# Mutating a nanobody against dihydrofolate reductase

The target was dihydrofolate reductase from Hartmannella cantabrigiensis.

Target sequence: MNGFALVVAVTKTMGIGNKGGLPWSSIRGDMNFFKKITSETKDAAKQNAVTMGRKTYVGIPAKFRPLSNRVNIVISTNANLRKEESIPDSVHIVDSFELAVTKAYSLPNIENVFVIGGSSVYAEAMKHPQCKTIFYTNILTPDFTCDTFFPKIEENVFKVTSRSDLQQEGETSYEFLTYSGV

Starting nanobody, numbered sequentially along the chain: EVQLVESGGGLVQPGGSLRLSCAASGRLSSDGLMGWYRQAPGKGRELVAGIRLDTGSTGYADSVKGRFTISRDNAKNTLYLQMNSLRPEDTAVYYCAFHRFLKTRNKYYVTSYWGQGTLVTVSS

Here is the predicted structure of the unmutated complex.
Amino acid sequence: MNGFALVVAVTKTMGIGNKGGLPWSSIRGDMNFFKKITSETKDAAKQNAVTMGRKTYVGIPAKFRPLSNRVNIVISTNANLRKEESIPDSVHIVDSFELAVTKAYSLPNIENVFVIGGSSVYAEAMKHPQCKTIFYTNILTPDFTCDTFFPKIEENVFKVTSRSDLQQEGETSYEFLTYSGV
Amino acid sequence: EVQLVESGGGLVQPGGSLRLSCAASGRLSSDGLMGWYRQAPGKGRELVAGIRLDTGSTGYADSVKGRFTISRDNAKNTLYLQMNSLRPEDTAVYYCAFHRFLKTRNKYYVTSYWGQGTLVTVSS
């Protein structure tokens, strides 16, 4: 059974969200990276799956959800979620993280599986034995206001194996890290 | 506390060069970012070059790539910005900044220190 990867952008204060959305208005380099890493496949006949909690899904602007060219899997125990949020039949809704992983690997023509939030889903995913990689956008400055945070990465479990050059965009400085399981 | 003092600004012709210096006094942590910001009149502040203190990794705004070089002399506790091929649009007040990344038990925070700025004017 293949491993899955997390994709996240995190401030130096471990922040990932503010008031139900991103702490920043736009970091285009990170948006481009996110789309690229979660959409690209080596096999043109396959797609990737993206797994997320309910709050993350509804936090995507309505015109951009479900995320295109990726199989969307939403974790929720709300049996009425599909009707309440007008979620298309193409989106899979499961009631636990473990069922999300099982569903992702049961689907035909899935190449890679990504976990894209939120905080509680990241925490559960990071403890899972199939979590192999964290694609971690490390936002160094500014110190954005945050109310939602990424869980601590245990450095005896994950180590940085790749680091990009510094990226500068407006007032924002960031870098792309890859953490890999040890 | 950290104090930052910039020098090296001045009037220069288009195509010319300047080297800015930022002398730091006080303890610079191993986990931090130093950078050069600029602000032209009526415009927002822009981070033009940065350097990670623990790794030496550098980064540049697209507007200055290939023309500006950030470097650091650890022995002198000094940050430099070499500015070549200067253009009128590079005219601004240039600020040195240090962003200290700190962790205390389970809380993370950032403390920032700024210099007073040095004026660079690129004009015929």
């Amino acid at each position: 059974m293949n491993g899955f990867a997390l994709v996240v952008a995190v401030t130096k204060t471990m922040g990932i969200g503010n008031k139900g959305g991103l702490p920043w208005s736009s970091i285009r380099g990170d948006m481009n990276f996110f789309k690229k890493i979660t959409s690209e496949t080596k096999d043109a006949a396959k797609q990737n799956a993206v797994t997320m909690g309910r709050k993350t899904y509804v936090g995507i602007p309505a015109k951009f959800r479900p995320l295109s060219n990726r199989v969307n899997i939403v974790i929720s125990t709300n049996a009425n979620l599909r009707k309440e949020e007008s979620i298309p039949d193409s989106v899979h809704i499961v009631d636990s993280f473990e069922l999300a992983v099982t569903k992702a690997y049961s689907l035909p023509n899935i190449e890679n599986v990504f976990v894209i939030g939120g905080s509680s889903v990241y925490a559960e995913a990071m403890k899972h034995p199939q979590c192999k990689t964290i694609f971690y956008t490390n936002i160094l400055t500014p110190d954005f206001t945050c109310d939602t945070f990424f869980p601590k990465i245990e450095e005896n479990v994950f180590k940085v194996t790749s680091r990009s050059d510094l990226q500068q965009e407006g007032e924002t400085s960031y870098e792309f890290l890859t953490y890999s399981g040890v | 506390e950290v104090q930052l003092v910039e020098s090296g600004g001045g009037l220069v012709q288009p195509g010319g060069s300047l080297r800015l210096s930022c002398a730091a006094s006080g303890r610079l942590s191993s986990d931090g970012l130093m950078g050069w910001y600029r602000q032209a009149p009526g415009k927002g502040r822009e981070l033009v070059a940065g350097i990670r203190l623990d790794t030496g990794s550098t980064g540049y705004a697209d507007s200055v790539k290939g023309r500006f070089t950030i470097s650091r002399d650890n022995a002198k506790n000094t940050l430099y910005l070499q500015m070549n091929s200067l253009r009128p649009e590079d005219t601004a007040v240039y600020y040195c900044a240090f962003h200290r990344f700190l962790k205390t038990r389970n809380k993370y925070y950032v403390t920032s220190y700024w210099g007073q700025g040095t004026l660079v004017t690129v004009s015929s």

All structures and binding outcomes here were predicted by computation, and none was measured.

## Serine in place of Val110

According to the prediction, the variant with serine in place of Val110, in the binder's CDR3 loop, bound worse than the starting design. Valine had rested against the target's Asp143, and serine formed a hydrogen bond with it instead. Elsewhere, the backbone of binder Gly59 lost its hydrogen bond to target Gln168. The new polar contact apparently did not repay those losses, and the starting design remained the current lead.

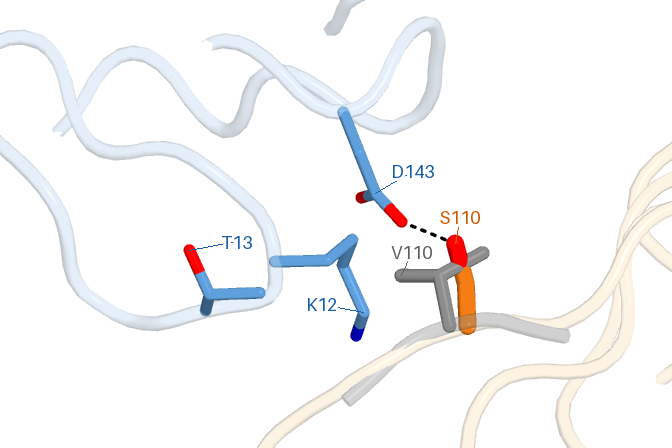
Serine (orange) in place of binder Val110 (gray), with target Lys12, Thr13 and Asp143 in blue. Dashes in these pictures mark polar contacts in a single prediction; a bond that most other predictions lack is treated as absent in the text.

## Phenylalanine in place of Leu33, histidine in place of Arg52, serine in place of Gly59

What these CDR1 and CDR2 mutations did was reduce predicted binding sharply. In the current lead, Leu33 lay against target Thr141, while Arg52 touched target Leu140 and Leu166 and formed a salt bridge with Glu175. The variant could not be placed reliably on the target, so the damage could not be traced to any one mutation.

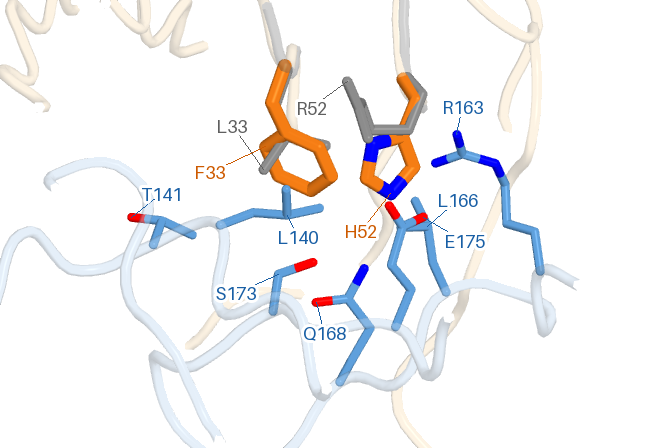
Histidine in place of Arg52 and phenylalanine in place of Leu33, overlaid on the lead's pose near target Leu140, Thr141 and Glu175.

## Serine in place of Lys103

Predicted binding with serine in place of Lys103, in CDR3, was severely impaired. The lysine had sat near the target's Lys152, so removing one of two neighboring positive charges might have seemed helpful. Yet no dependable binding pose emerged, a result the contacts did not explain.

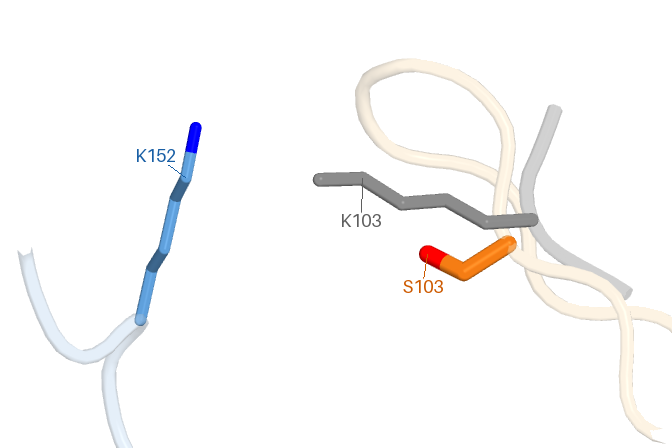
Serine in place of Lys103, overlaid on the lead's pose near target Lys152.

## Aspartate in place of Ser30, prolines in place of Arg105 and Val110

This variant, mutated in CDR1 and CDR3, performed far worse in the prediction than the current lead. Of the three original residues, only Val110 had held a steady contact, with target Asp143, and the new complex was too uncertain to interpret. Proline restricts the backbone, so two of them may have distorted CDR3, although the aspartate could also have contributed.

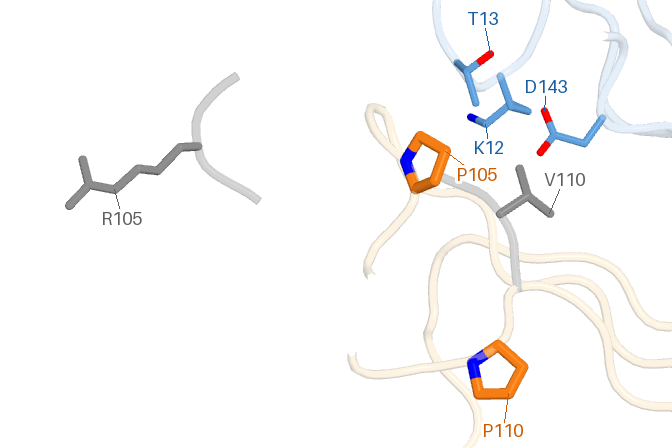
Prolines in place of Arg105 and Val110, overlaid on the lead's pose near target Lys12, Thr13 and Asp143.

## Glycine in place of His99, aspartate in place of Tyr108, glutamate in place of Val110

Carrying these three CDR3 mutations, the binder was greatly impaired in modelled binding relative to the current lead. His99 had leaned on target Thr141, Tyr108 on target Thr13 and Met14, and Val110 on target Asp143. The variant had no convincing pose. Losing two rings and adding negative charge near Asp143 were both plausible causes.

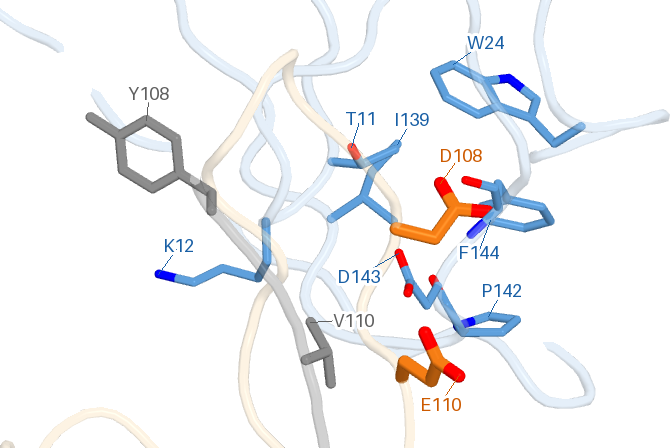
Aspartate in place of Tyr108 and glutamate in place of Val110, overlaid on the lead's pose near target Lys12, Pro142 and Asp143.

## Lysine in place of Thr58

According to the prediction, the variant with lysine in place of Thr58, in CDR2, bound better than the current lead. Both residues only grazed the target's Asp165 and Leu166, so the contacts offered little explanation. A positive charge near Asp165 may have helped at a distance, though no salt bridge appeared. This variant became the current lead.

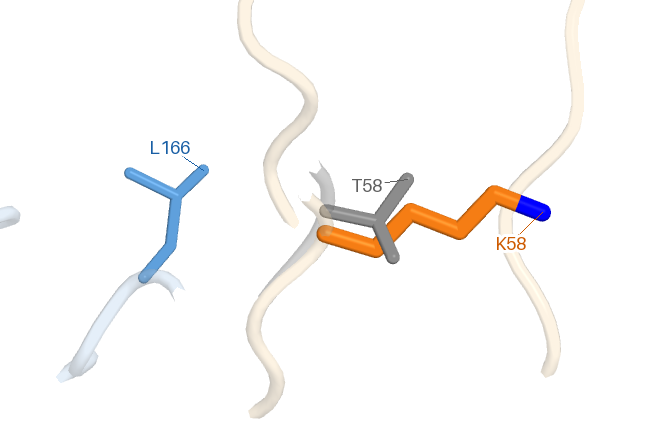
Lysine in place of Thr58, beside target Leu166.

## Aspartate in place of Phe101

The effect of aspartate in place of Phe101, in CDR3, was to cut predicted binding steeply. The phenylalanine ring had lain against target Lys12 and Leu140, whereas the variant could not be positioned with confidence. Leucine and the hydrocarbon stem of lysine offer a greasy surface, which probably suited a ring much better than a short, charged side chain.

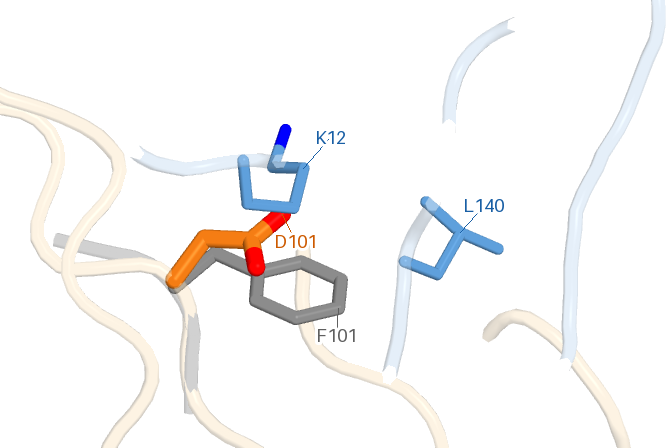
Aspartate in place of Phe101, overlaid on the lead's pose near target Lys12 and Leu140.

## Histidine in place of Gly50

Computed binding with histidine in place of Gly50, in CDR2, was badly impaired. Glycine had just brushed the target's Leu166 and Gln168, and no trustworthy pose was found with histidine. Because glycine has no side chain, its light contact may have marked a tight space with no room for a ring.

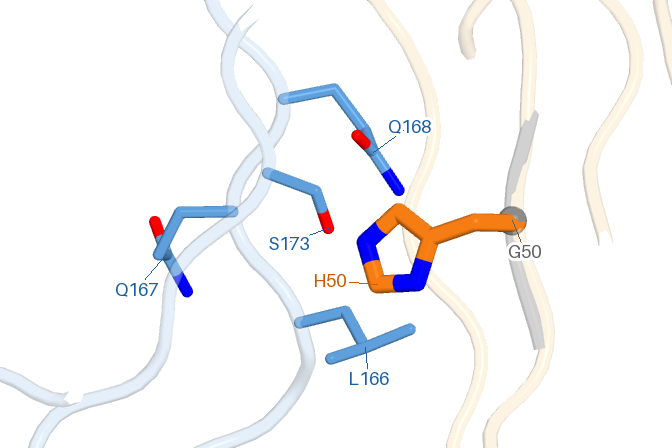
Histidine in place of Gly50, overlaid on the lead's pose near target Leu166, Gln168 and Ser173.

## Asparagine in place of Leu33, tryptophan in place of Gly59, glutamine in place of His99

With one mutation in each CDR, this variant was predicted to perform far worse than the current lead. There, Leu33 covered target Leu140 and Thr141, His99 also met Thr141, and the Gly59 backbone bonded to target Gln168. The variant's placement was uncertain. Polar amides may have weakened the packing, or tryptophan may have crowded the target, but these effects were not separated.

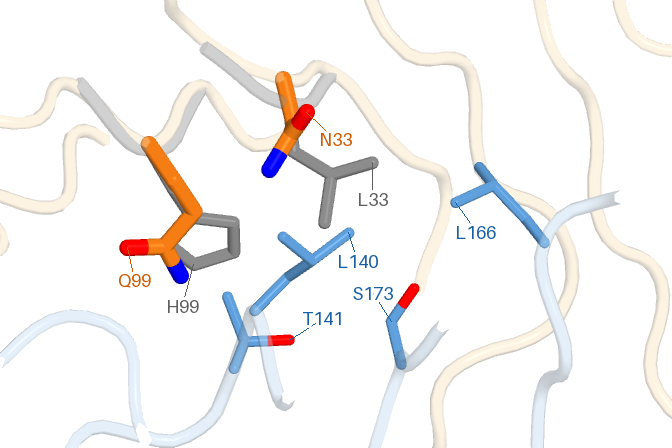
Asparagine in place of Leu33 and glutamine in place of His99, overlaid on the lead's pose near target Leu140 and Thr141.

## Asparagine in place of Ser57, glutamine in place of Arg100, isoleucine in place of Thr111

Carrying these mutations, the binder was improved in predicted binding over the current lead. In CDR2, Ser57 had hydrogen-bonded to the backbone of target Leu166. Asparagine, whose amide can both donate and accept hydrogen bonds, instead bonded to the target's Ser164 backbone and to Glu175 while nestling against Asp165 and Leu166.

CDR3 positions 100 and 111 made no lasting target contact before or after. Asn57 was therefore the most visible change, but it could not take sole credit. All three mutations joined Lys58 in the current lead.

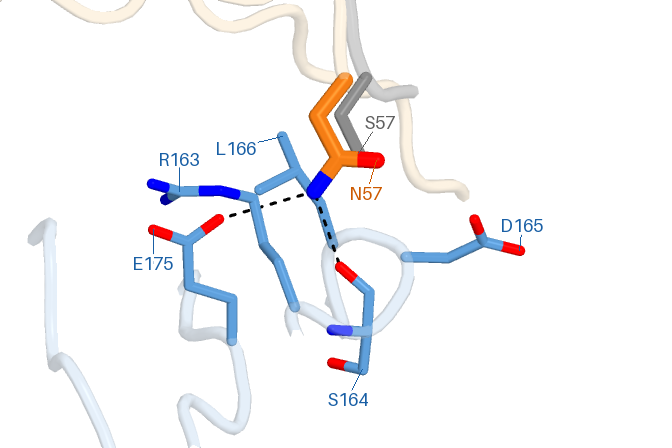
Asparagine in place of Ser57, with target Ser164, Asp165, Leu166 and Glu175.

## Isoleucine in place of Leu33

According to the prediction, the variant with isoleucine in place of Leu33, in CDR1, bound far worse than the current lead. Leucine had fitted against target Leu140 and Thr141, while isoleucine yielded no reliable complex. The two are the same size and both hydrophobic, but isoleucine branches closer to the backbone, which suggested that shape mattered here.

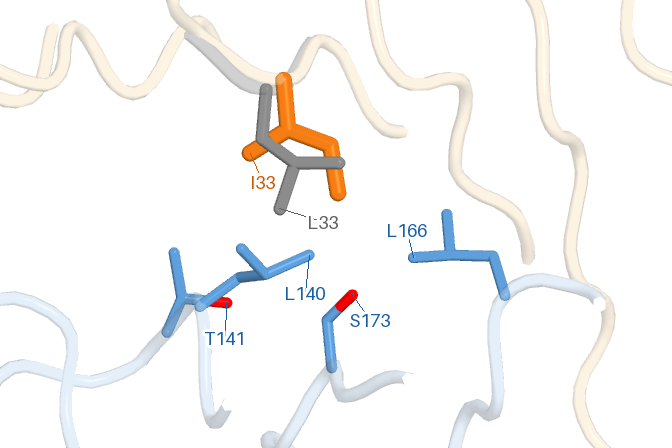
Isoleucine in place of Leu33, with target Leu140, Thr141 and Leu166.

## Tryptophan in place of Met34, leucine in place of Arg52, tyrosine in place of Asn106

What these mutations across the three CDRs did was lower expected binding greatly. Leu52 kept the packing against target Leu140 and Leu166 and removed a positive charge near Lys12 and Arg163, but gave up the salt bridge to Glu175. Binder Leu33 lost target Leu140, and binder Asn57 lost target Ser164 and Asp165, although binder Thr55 gained contact with Arg163.

Positions 34 and 106 had no steady target contact in either design. The missing salt bridge probably mattered, but a bulky tryptophan could also have disturbed the nanobody internally.

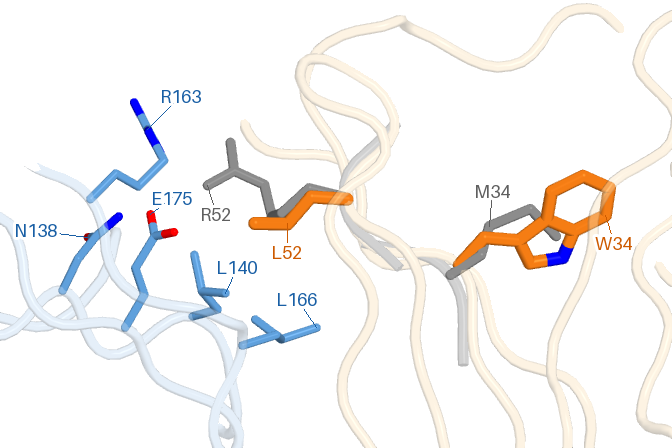
Leucine in place of Arg52 and tryptophan in place of Met34, with target Leu140, Arg163, Leu166 and Glu175.

## Valine in place of Tyr108

Modelled binding with valine in place of Tyr108, in CDR3, was impaired. Tyrosine had spread across the target's Thr13 and Met14, whereas valine met Lys12 instead. The smaller side chain presumably lacked the reach and flat surface to replace the ring.

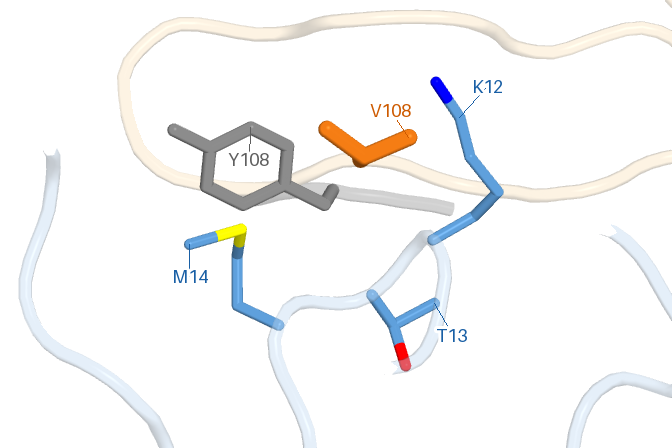
Valine in place of Tyr108, with target Lys12, Thr13 and Met14.

## Glutamate in place of Gly59

The variant with glutamate in place of Gly59, in CDR2, performed far worse in the prediction than the current lead. Glycine had bonded through its backbone to target Gln168, and with glutamate the pose became unreliable. Serine and tryptophan here had also accompanied large losses, albeit alongside other mutations, so this close approach may have left little room for a side chain.

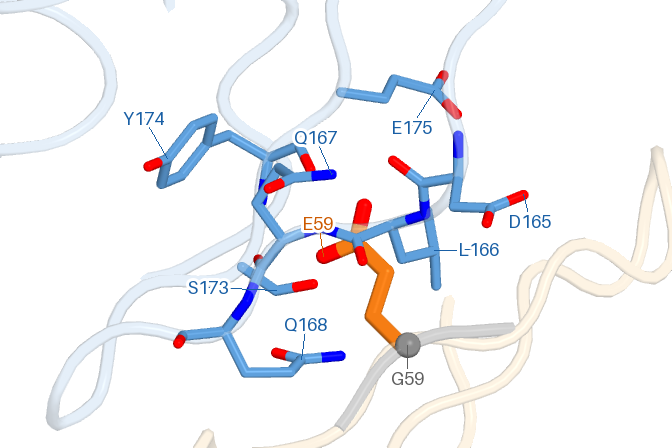
Glutamate in place of Gly59, overlaid on the lead's pose near target Leu166, Gln168 and Ser173.

## Proline in place of Gly50

Carrying proline in place of Gly50, the binder was heavily impaired in computed binding relative to the current lead. Proline made fuller contact than glycine had, pressing against target Leu166, Gln168 and Ser173. However, the binder's framework Arg45 lost its salt bridge to target Glu171, and Asn57 lost target Ser164 and Asp165. As with histidine, filling this space seemed to disrupt the wider fit.

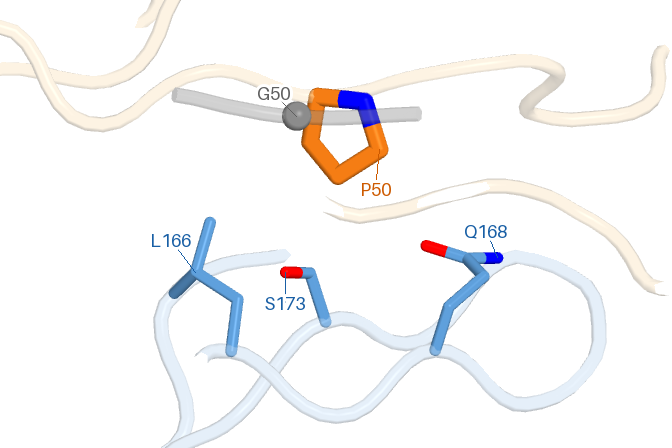
Proline in place of Gly50, with target Leu166, Gln168 and Ser173.

## Glutamate in place of Arg52, lysine in place of Tyr109, alanine in place of Val110

According to the prediction, this CDR2 and CDR3 variant bound far worse than the current lead. Glu52 still touched target Leu140 and Leu166 and formed a salt bridge with Arg163, but it put negative charge beside Glu175, arginine's former partner. Binder Asn57 also gained contact with Arg163.

Like their predecessors, Lys109 skimmed target Thr13 and Ala110 rested on target Asp143. Repulsion from Glu175 was a reasonable suspect, though the CDR3 mutations could not be excluded.

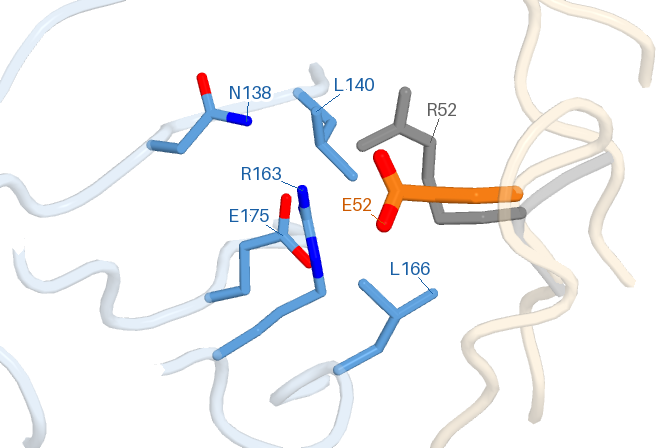
Glutamate in place of Arg52, with target Leu140, Arg163, Leu166 and Glu175.

## Leucine in place of Arg52, serine in place of Asn57, threonine in place of Lys58

The net effect of these CDR2 mutations, two of which restored starting residues, was to reduce predicted binding. Leu52 again kept its hydrophobic contacts without the salt bridge to target Glu175. Ser57 made only glancing contacts where asparagine had formed hydrogen bonds, and Thr58 lacked the backbone-to-backbone bond that Lys58 made with target Leu166 in the current lead. Binder Leu33 also lost target Leu140. The cost may have been shared among these changes.

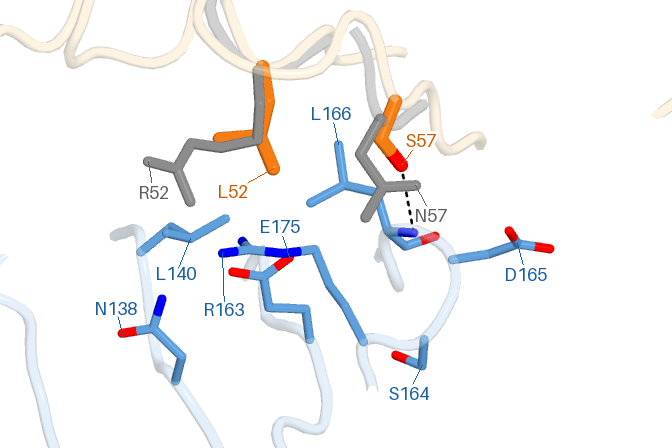
Leucine in place of Arg52 and serine in place of Asn57, with target Leu140, Ser164, Leu166 and Glu175.

## Serines in place of Gly32, Asn57 and Val110

Predicted binding with these three serines, one in each CDR, was roughly preserved. Position 32 still had no steady target contact. Ser57 traded asparagine's contacts for a hydrogen bond to the backbone of target Leu166, and Ser110 hardly reached target Asp143. Binder Leu33 lost target Thr141, and Gly59 lost its bond to target Gln168.

The contacts did not explain this tolerance, especially as serine at 110 had been unfavorable alone. The result did suggest that Asn57 was not indispensable. The current lead was kept.

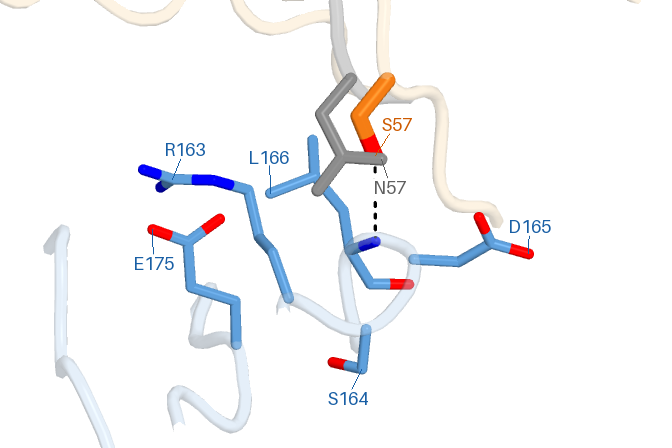
Serine in place of Asn57, with target Ser164, Asp165, Leu166 and Glu175.

## The final design and what the target favored

The best design carried asparagine in place of Ser57, lysine in place of Thr58, glutamine in place of Arg100 and isoleucine in place of Thr111. It was predicted to bind far better than the starting nanobody, with a confidently modelled interface.

Final sequence: EVQLVESGGGLVQPGGSLRLSCAASGRLSSDGLMGWYRQAPGKGRELVAGIRLDTGNKGYADSVKGRFTISRDNAKNTLYLQMNSLRPEDTAVYYCAFHQFLKTRNKYYVISYWGQGTLVTVSS

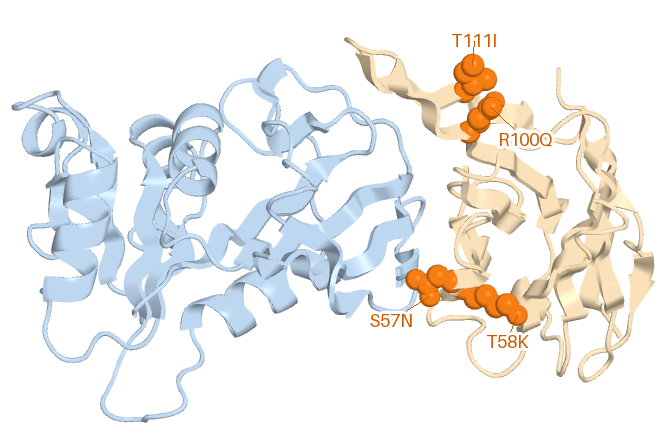
The whole final complex, with the target pale blue, the binder pale orange and side chains that differ from the start as orange spheres.

The predictions favored a binder that covered the target's Lys12 to Met14 stretch, Leu140 and Thr141 with well-shaped hydrophobic or aromatic side chains. Single mutations supported leucine at binder position 33, phenylalanine at 101 and tyrosine at 108. His99 added packing against Thr141, and valine at 110 suited Asp143, though that preference may have depended on context.

Along the target's Ser164 to Glu175 segment, they favored close backbone contact and matched polar groups. On the binder, that meant glycines at 50 and 59, lysine at 58 and, on the evidence of combined mutations, arginine at 52 facing Glu175. Asparagine at 57 was favored as part of a set with Gln100 and Ile111. The unmutated framework also took part, with Arg45 pairing with target Glu171, and Leu47 lying against target Gln168, Glu171 and Ser173 while bonding to the Gly170 backbone.

The predictions argued against filling either glycine position, replacing the rings at 101 and 108 with small or acidic residues, or altering the branching at 33. They also favored keeping Lys103 despite its like-charged neighbor. A new hydrogen bond, salt bridge or packing contact was no guarantee of better predicted binding when established contacts were lost in exchange.